Engineer: The surface our nanobody covers is a helical face of a RelE/ParE family toxin, from a type II toxin-antitoxin system in Azospirillum, where acidic side chains lie beside a hydrophobic patch.

The target sequence is: MARLELTAAAEADLEQIGDYIAHENPLAAVRLVLDIREHCRKIAKVPGIGRPRPDLGTCLRSLALPPYVIVYCHTEPDRVVVIRIIHGARDLSRLIQE

The starting nanobody is: EVQLVESGGGLVQPGGSLRLSCVGSGRRFLLYGVGWYRQAPGQEPEFLARITIEGTITYADSVKGRFTISRDLAKSTVYLQMDYLKPEDTAVYYCNAARRARKPEAWGQGTQVTVSS

The two are predicted to dock like this:
């Protein structure tokens, strides 16, 4: 199992997702946040599970969890860094630049 | 906004027990981990226990075995059960809410616990 990290931007993305859902349904927000984190752990177990995304950057991969997309990098055999967690309709290339 | 109120403090004899409550408000409260801390006069604040959104619990070594953290999600409440209290446990007890360890976003105002004969 690779070491899993989320960037500050990815942590902020997850917080915003949870906050948005919690506005109407706090328990659903908790369930969604936990589900996204579980998918991140799944990536750490199998770093190749997502699609390669050379269009977004070297080493980048993505895993869909509709309507969200988890963008991550596997830089070493032992490390997975989640870069962003984004609603699939947004402009991924602009968001990834940070 | 997330707001926290502690309650359940008071005067208790050595060897006694108290249960503190940290009641959270705000629509986002359930998205936060909650930690318990205490501060005696003239001392630095001390971490006691934390429960994460996933339910993972961490205790400070100084209280492990005597203090138990728990939560009731339906009541938006986190508890600290304190058993076998000693005079050294006398302090103001605080809870905080944080999404990441060591980055609290809200604190309660505190509740006094006094352990004395």
């Amino acid at each position: 199992m690779a070491r899993l990290e989320l960037t500050a931007a990815a942590e902020a993305d997850l917080e915003q997702i949870g906050d948005y859902i919690a506005h109407e349904n706090p328990l659903a927000a908790v369930r969604l946040v936990l589900d996204i984190r579980e998918h991140c752990r799944k990536i750490a177990k199998v770093p190749g599970i997502g699609r390669p995304r050379p269009d977004l950057g070297t080493c980048l991969r993505s895993l869909a969890l509709p309507p969200y997309v988890i963008v991550y990098c596997h830089t070493e055999p032992d490390r997975v860094v989640v870069i962003r967690i984004i609603h699939g309709a947004r402009d991924l290339s602009r968001l990834i630049q940070e | 906004e997330v707001q926290l109120v502690e309650s359940g403090g008071g005067l208790v004899q050595p060897g006694g027990s108290l249960r503190l409550s940290c009641v959270g408000s705000g629509r986002r409260f359930l998205l936060y981990g909650v930690g318990w801390y205490r501060q005696a006069p003239g001392q630095e604040p001390e971490f006691l226990a934390r429960i994460t959104i996933e339910g993972t619990i961490t205790y400070a070594d100084s209280v492990k075995g005597r203090f138990t953290i728990s939560r009731d999600l339906a009541k938006s409440t986190v508890y600290l059960q304190m058993d076998y209290l000693k005079p050294e446990d006398t302090a103001v007890y605080y809870c905080n809410a944080a999404r990441r360890a060591r980055k609290p976003e809200a604190w309660g105002q505190g509740t006094q616990v006094t352990v004395s004969s």

How do they meet?

Analyst: All structures and binding effects here come from evaluating computer-modelled interfaces, not from measurement. Numbering is sequential along each chain, with no antibody scheme. The binder's L30 and L31 in CDR1 and I53 in CDR2 cover the hydrophobic patch, around target V30. Binder R28, R99 and R100 face the target's acidic E15 and D19.

Engineer: Binder T58, in CDR2, has no lasting contact with the target. What does T58N do?

Analyst: The mutant is predicted to bind about as well, so the starting design remains the running best. Asparagine makes no lasting contact either, which probably explains the tolerance.

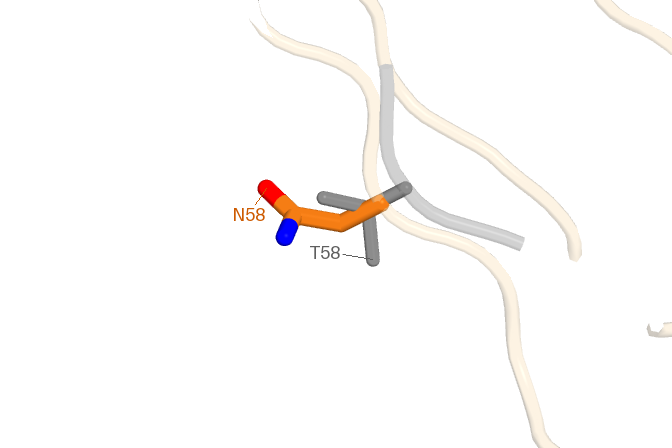
T58N is shown with the old side chain gray and the new one orange; target residues, blue in close-ups, are too distant to appear here. The close-ups each come from a single predicted structure, whose polar contacts are dashed; a bond that most other predictions lack is treated as absent in the text.

Engineer: Binder L31 rests against target G18, A29 and V30. What about L31Y?

Analyst: It is predicted to bind far worse, and no reliable bound arrangement emerges. Those small target residues probably form a shallow hollow that fits leucine but not a bulky, hydroxyl-bearing ring.

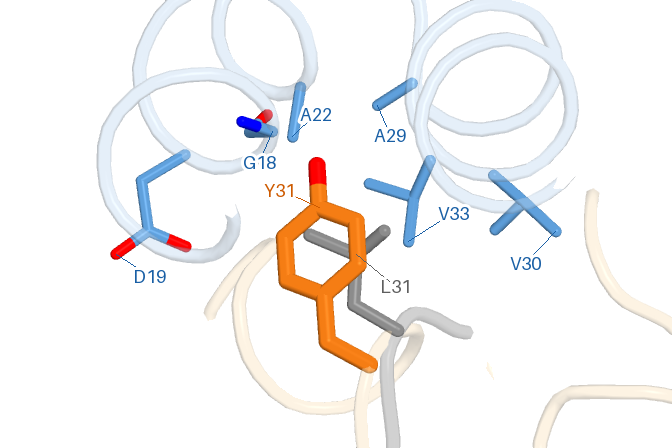
L31Y is shown with target G18, A29, V30 and their neighbours.

Engineer: And L31V, against the same three residues?

Analyst: This too is expected to be a far weaker binder, with no dependable placement. Valine is hydrophobic but shorter and branched nearer the backbone, so the site seems to select for reach and shape.

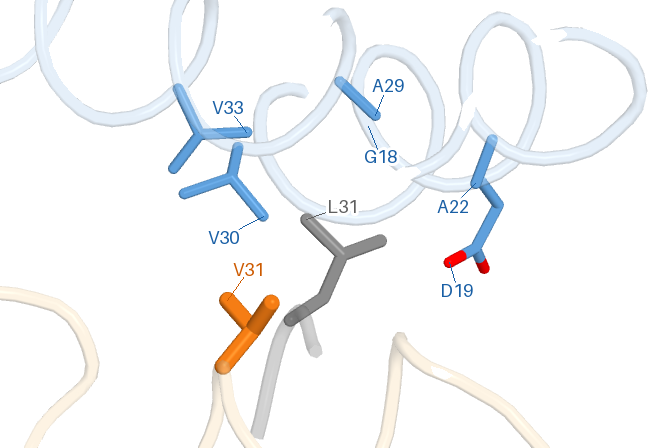
L31V is laid onto the earlier design's pose, near target G18, A29 and V30.

Engineer: In the binder's CDR3, R100 forms a salt bridge with target E15, while R102 has no regular partner. What happens with R100T plus R102L?

Analyst: Predicted binding is worse, and the docking is uncertain. Losing the bridge may contribute, but this pair cannot separate the two substitutions.

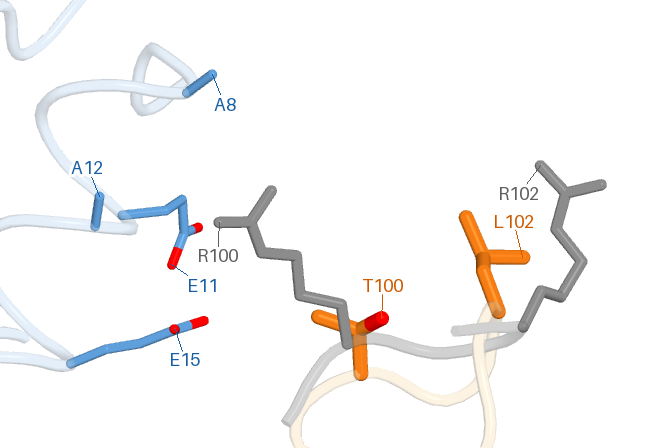
R100T and R102L are shown with target A8, E11, A12 and E15.

Engineer: What about R100T alone, replacing just that partner of E15?

Analyst: It is also predicted to bind worse. Threonine finds no lasting contact, and a salt bridge from binder E54 to target R41 disappears as well. Losing both charge pairs plausibly accounts for it.

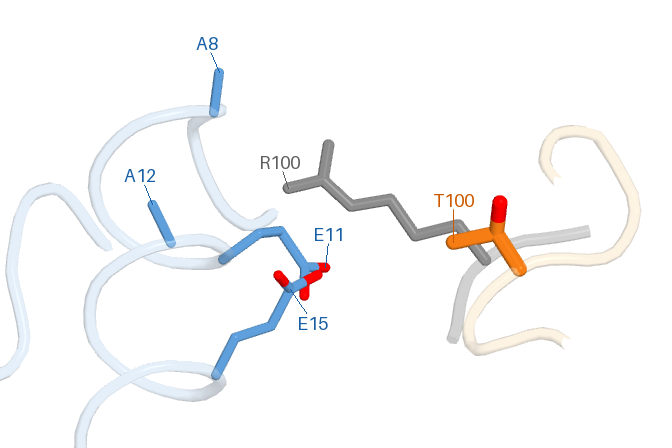
R100T is shown with target A8, E11, A12 and E15.

Engineer: Suppose R100T comes with A101G, at a neighbouring binder position with no persistent target contact?

Analyst: That mutant is expected to be a stronger binder and becomes the running best. T100 only grazes target R37 and G101 has no steady partner, but binder R102 now bridges to E15, and binder R27 lies against target P26. Since R100T alone is unfavourable, glycine makes the difference in this setting, perhaps by letting the loop bend so that another arginine serves E15.

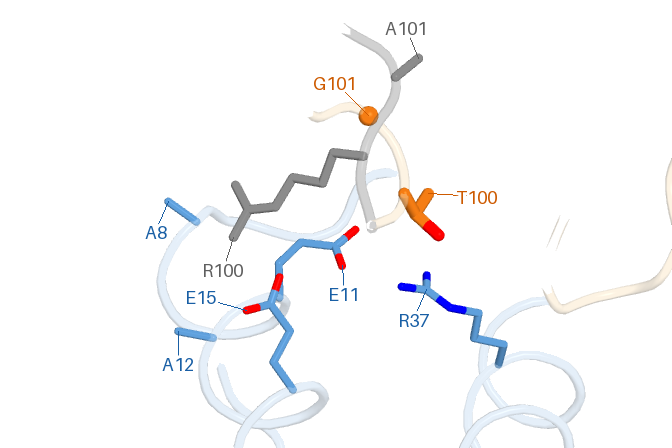
R100T and A101G are shown with target A8, E11, A12, E15 and R37.

Engineer: Binder R27, in CDR1, touches P26 and hydrogen-bonds to the backbone of target A22, H23 and E24. L31 still meets G18, A29 and V30. How does R27K with L31I fare?

Analyst: It is predicted to bind far worse, without a trustworthy pose. Lysine offers fewer hydrogen-bond donors than arginine, and isoleucine branches differently from leucine. Either could be responsible.

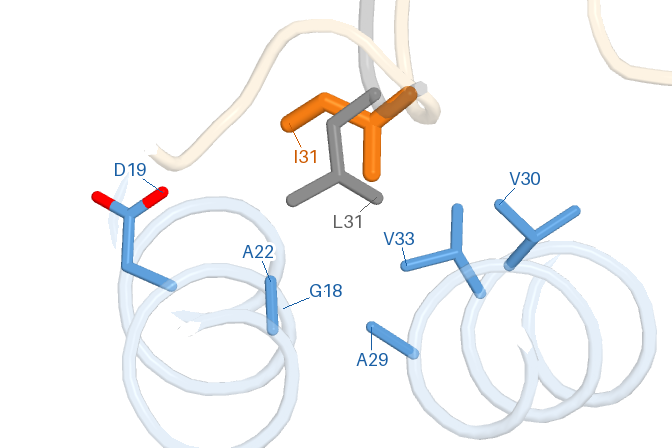
L31I is shown with target G18, A29, V30 and their neighbours.

Engineer: With binder R102 now paired with target E15, what does R102L do?

Analyst: The prediction is a far weaker binder with no settled position. With R100 already replaced, this probably removes the charge that holds that stretch of CDR3 to E15.

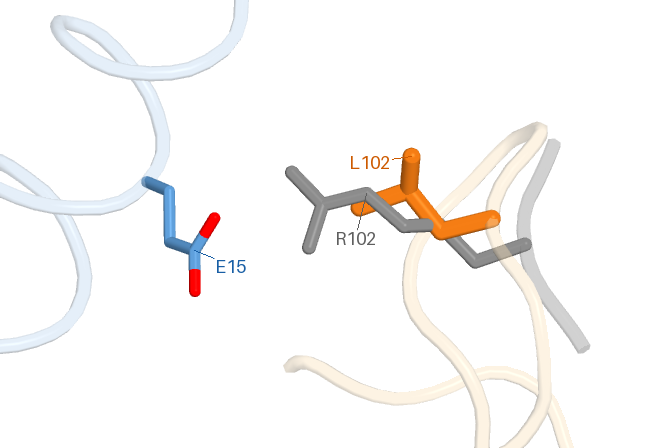
R102L is shown with target E15.

Engineer: Binder R99, in CDR3, lies against target E15 and forms a salt bridge with D19. What about R99K, together with L31E at the hydrophobic patch?

Analyst: The pair is predicted to bind far worse, and its contacts cannot be assigned reliably. Burying glutamate among nonpolar residues is likely costly, though lysine may also fail to reproduce arginine's geometry.

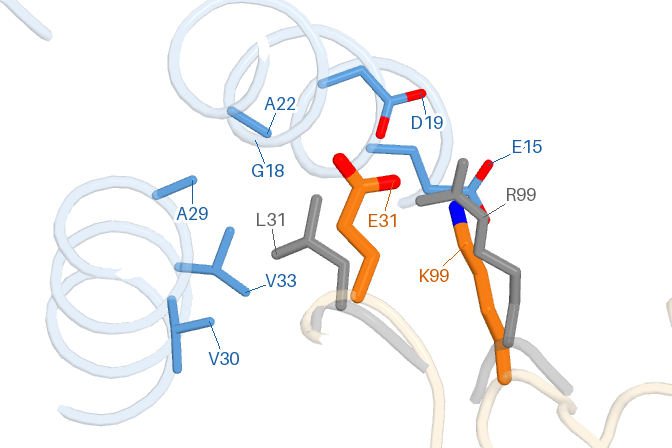
L31E and R99K are laid onto the earlier design's pose, near target E15, G18, D19, A29 and V30.

Engineer: What if R27T and R102W replace the binder arginines that meet the target backbone around H23 and the side chain of E15?

Analyst: A weaker binder is expected. T27 only brushes target A22, H23 and P26, and W102 has no stable contact. The hydrogen bonds and the salt bridge go together, so either loss could matter.

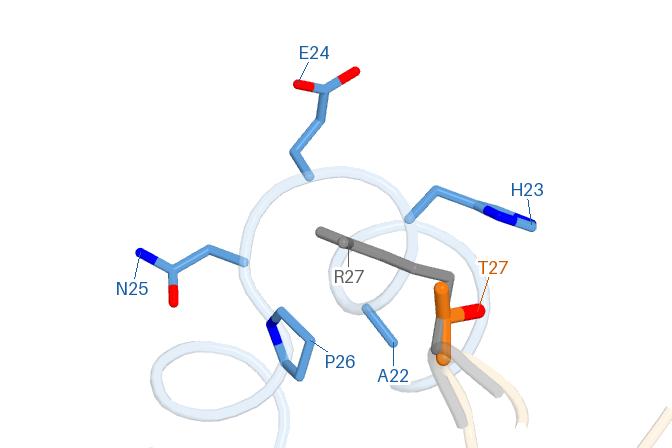
R27T is shown with target A22, H23, E24, N25 and P26.

Engineer: And L31N with R99V, changing the binder's contacts with the hydrophobic patch and with E15 and D19?

Analyst: That mutant is predicted to bind far worse, with no convincing complex. Asparagine brings a polar amide to a nonpolar site, and valine cannot form a salt bridge. Both are plausible causes.

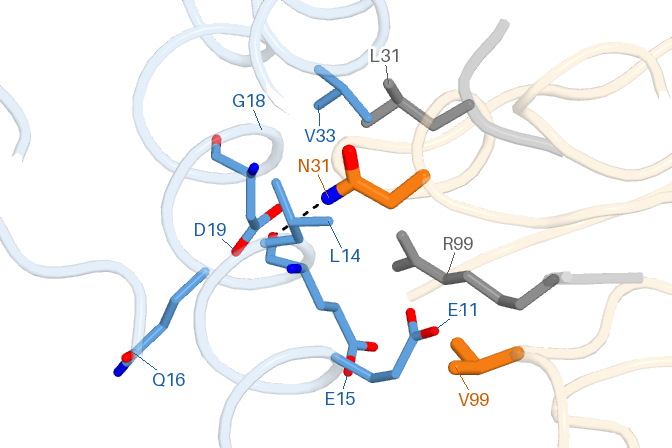
L31N and R99V are shown with target residues including E15, G18, D19 and V33.

Engineer: Binder R28, in CDR1, presses against target D19 and pairs with its charge. What about R28N, with L31F in the hollow beside G18?

Analyst: It is expected to be a far weaker binder, and its placement is unresolved. An ill-fitting ring would agree with L31Y, but R28N may share the blame.

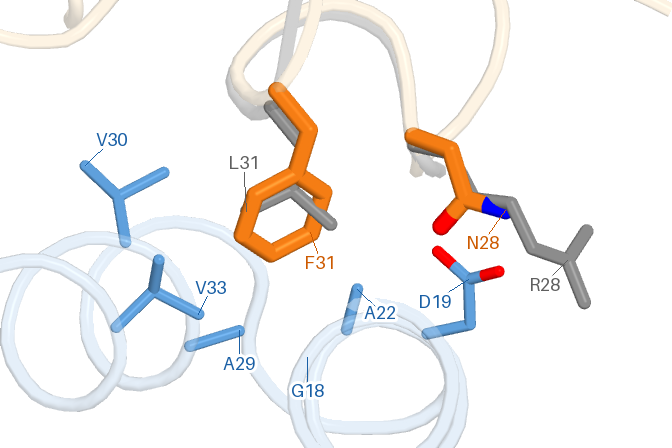
L31F and R28N are shown with target residues including G18, D19, A29 and V30.

Engineer: What does R28T alone do to that contact with D19?

Analyst: The mutant is predicted to bind better, so R28T joins R100T and A101G in the running best. Threonine still sits against D19 without the salt bridge, while binder R99 gains a bridge to target E15. A smaller, neutral neighbour may leave R99 better placed to engage both acids.

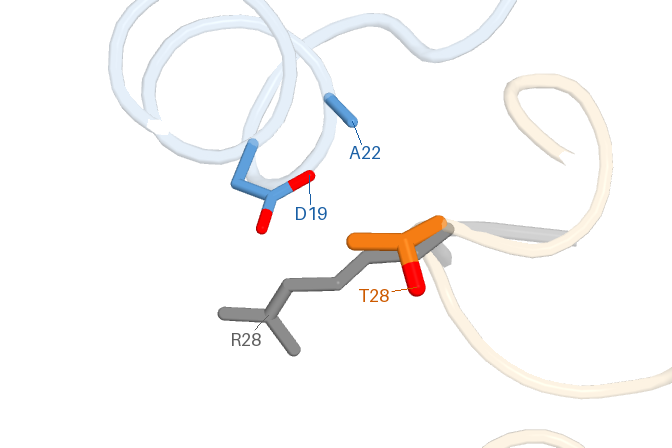
R28T is shown with target D19 and A22.

Engineer: Binder R102 still bridges to target E15. How does R102L fare in this background?

Analyst: It is predicted to bind worse. Leucine makes only glancing contact with E15, apparently too little to repay the lost salt bridge.

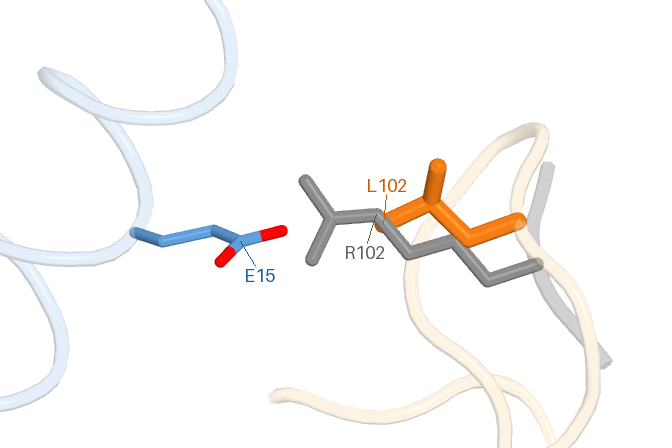
R102L is shown beside target E15.

Engineer: Binder L30 nestles against target P26, L27 and V30, and binder T100 skims R37. What about L30M with T100D?

Analyst: The expectation is a weaker binder. M30 keeps only a light touch on V30, and D100 has no lasting partner. Binder E54 gains contact with target R37 and a bridge to R41, but that seems not to compensate. Lost hydrophobic packing is a likely cause, although neither substitution is isolated.

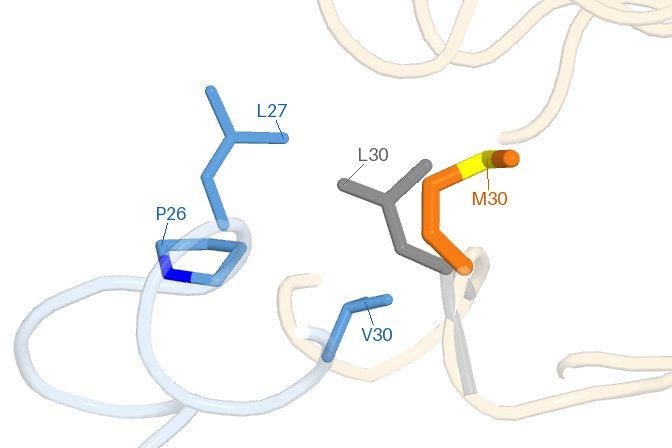
L30M is shown with target P26, L27 and V30.

Engineer: Binder P104, in CDR3, makes no sustained contact with the target. What does P104E do?

Analyst: It is predicted to bind far worse. Glutamate makes no sustained contact either, so the contacts do not explain this. Proline's rigidity may help shape the loop in this background.

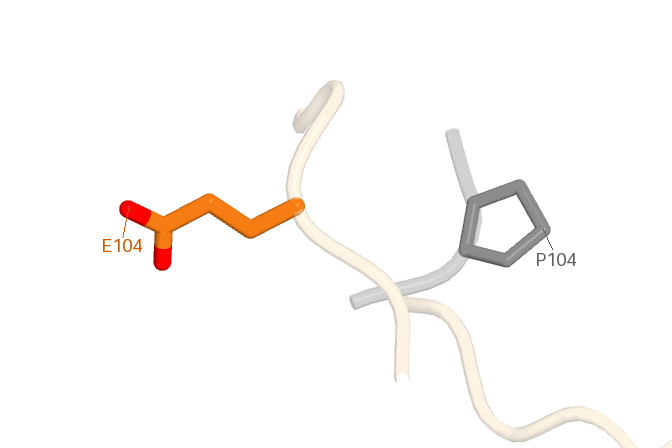
P104E is shown with the old binder laid onto the new pose and no target residue close enough to draw.

Engineer: And R102L with P104E, replacing both the arginine at target E15 and that proline?

Analyst: Together they are expected to give a stronger binder, and both enter the running best, although each alone is unfavourable. L102 now lies against target A12, E15 and Q16, and both it and binder G101 make backbone hydrogen bonds to E15. Binder E54 also gains contact with target R37. The pair probably lets CDR3 settle differently along the helix, even though binder E104 ends up near the like-charged target D19.

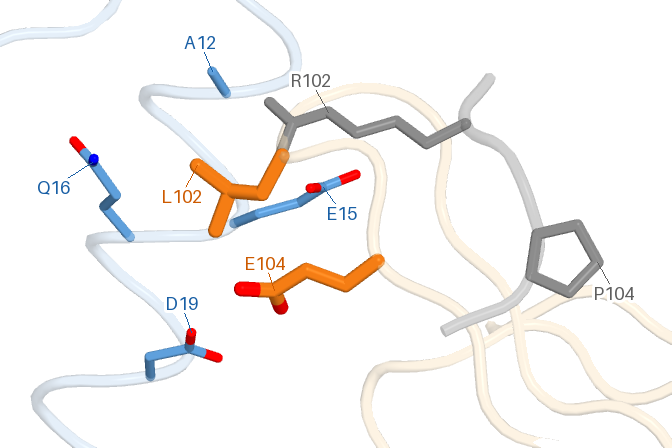
R102L and P104E are shown with target A12, E15, Q16 and D19, with the old binder laid onto the new pose.

Engineer: Binder E54, in CDR2, leans on target L34 and R37. What about E54D?

Analyst: Predicted binding is essentially unchanged, and the running best keeps E54. The shorter aspartate scarcely reaches L34, but binder I53 picks up that contact and the binder's framework L73 meets target L27, which may offset the loss.

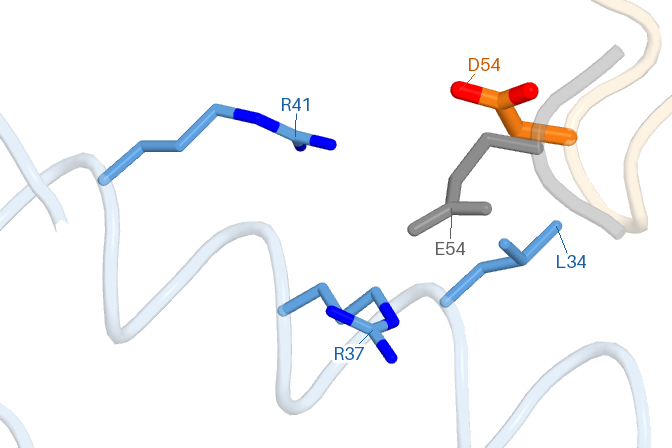
E54D is shown with target L34, R37 and R41.

Engineer: Binder R99 rests on target E15 and bridges to both E15 and D19. What does R99S do?

Analyst: The mutant is predicted to bind far worse, with no credible bound pose. Serine has neither the reach nor the charge to span those acids, which suggests that R99 is an anchor.

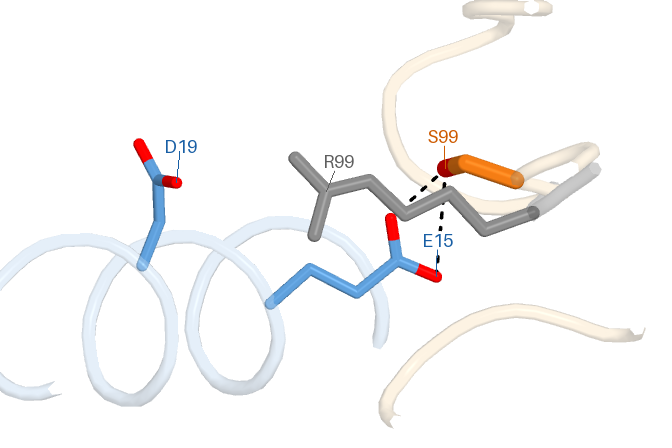
R99S is shown with target E15 and D19.

Engineer: Which design comes out best overall?

Analyst: The one carrying R28T, R100T, A101G, R102L and P104E. It is predicted to bind far better than the start, with a confidently modelled interface.

Its sequence is: EVQLVESGGGLVQPGGSLRLSCVGSGRTFLLYGVGWYRQAPGQEPEFLARITIEGTITYADSVKGRFTISRDLAKSTVYLQMDYLKPEDTAVYYCNAARTGLKEEAWGQGTQVTVSS

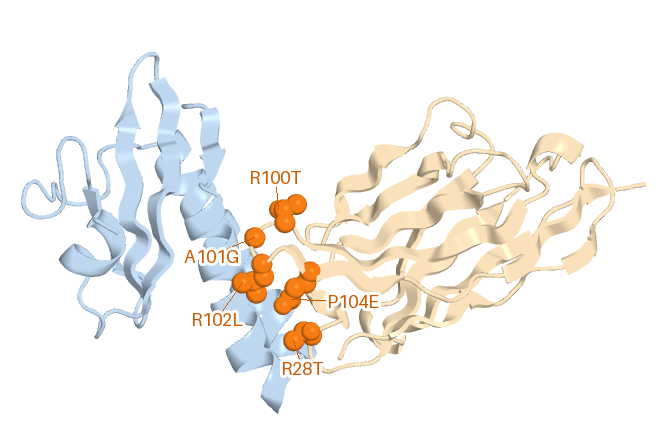
The whole final complex shows the target in pale blue and the binder in pale orange, with side chains that differ from the start as orange spheres.

Engineer: So what does this target want from a binder?

Analyst: The predictions favor two anchors: leucine at binder position 31, against target G18, A29 and V30, and arginine at 99, spanning target E15 and D19. They also lean toward keeping binder R27 for hydrogen bonding to the target backbone and L30 for hydrophobic packing, although that evidence comes from paired substitutions. Binder I53 covers target V30 and V33 but is never varied, while positions 54 and 58 tolerate the modest changes tried.

The acidic patch does not reward every arginine. Threonine is favored at binder position 28, and CDR3 does best with T100, G101, L102 and E104 together, meeting the helix through packing and backbone hydrogen bonds. The predictions argue against changing the size or shape of L31, stripping the long, charged side chain from position 99, or separating the coupled substitutions: R100T is favored only with A101G, and R102L and P104E only with each other.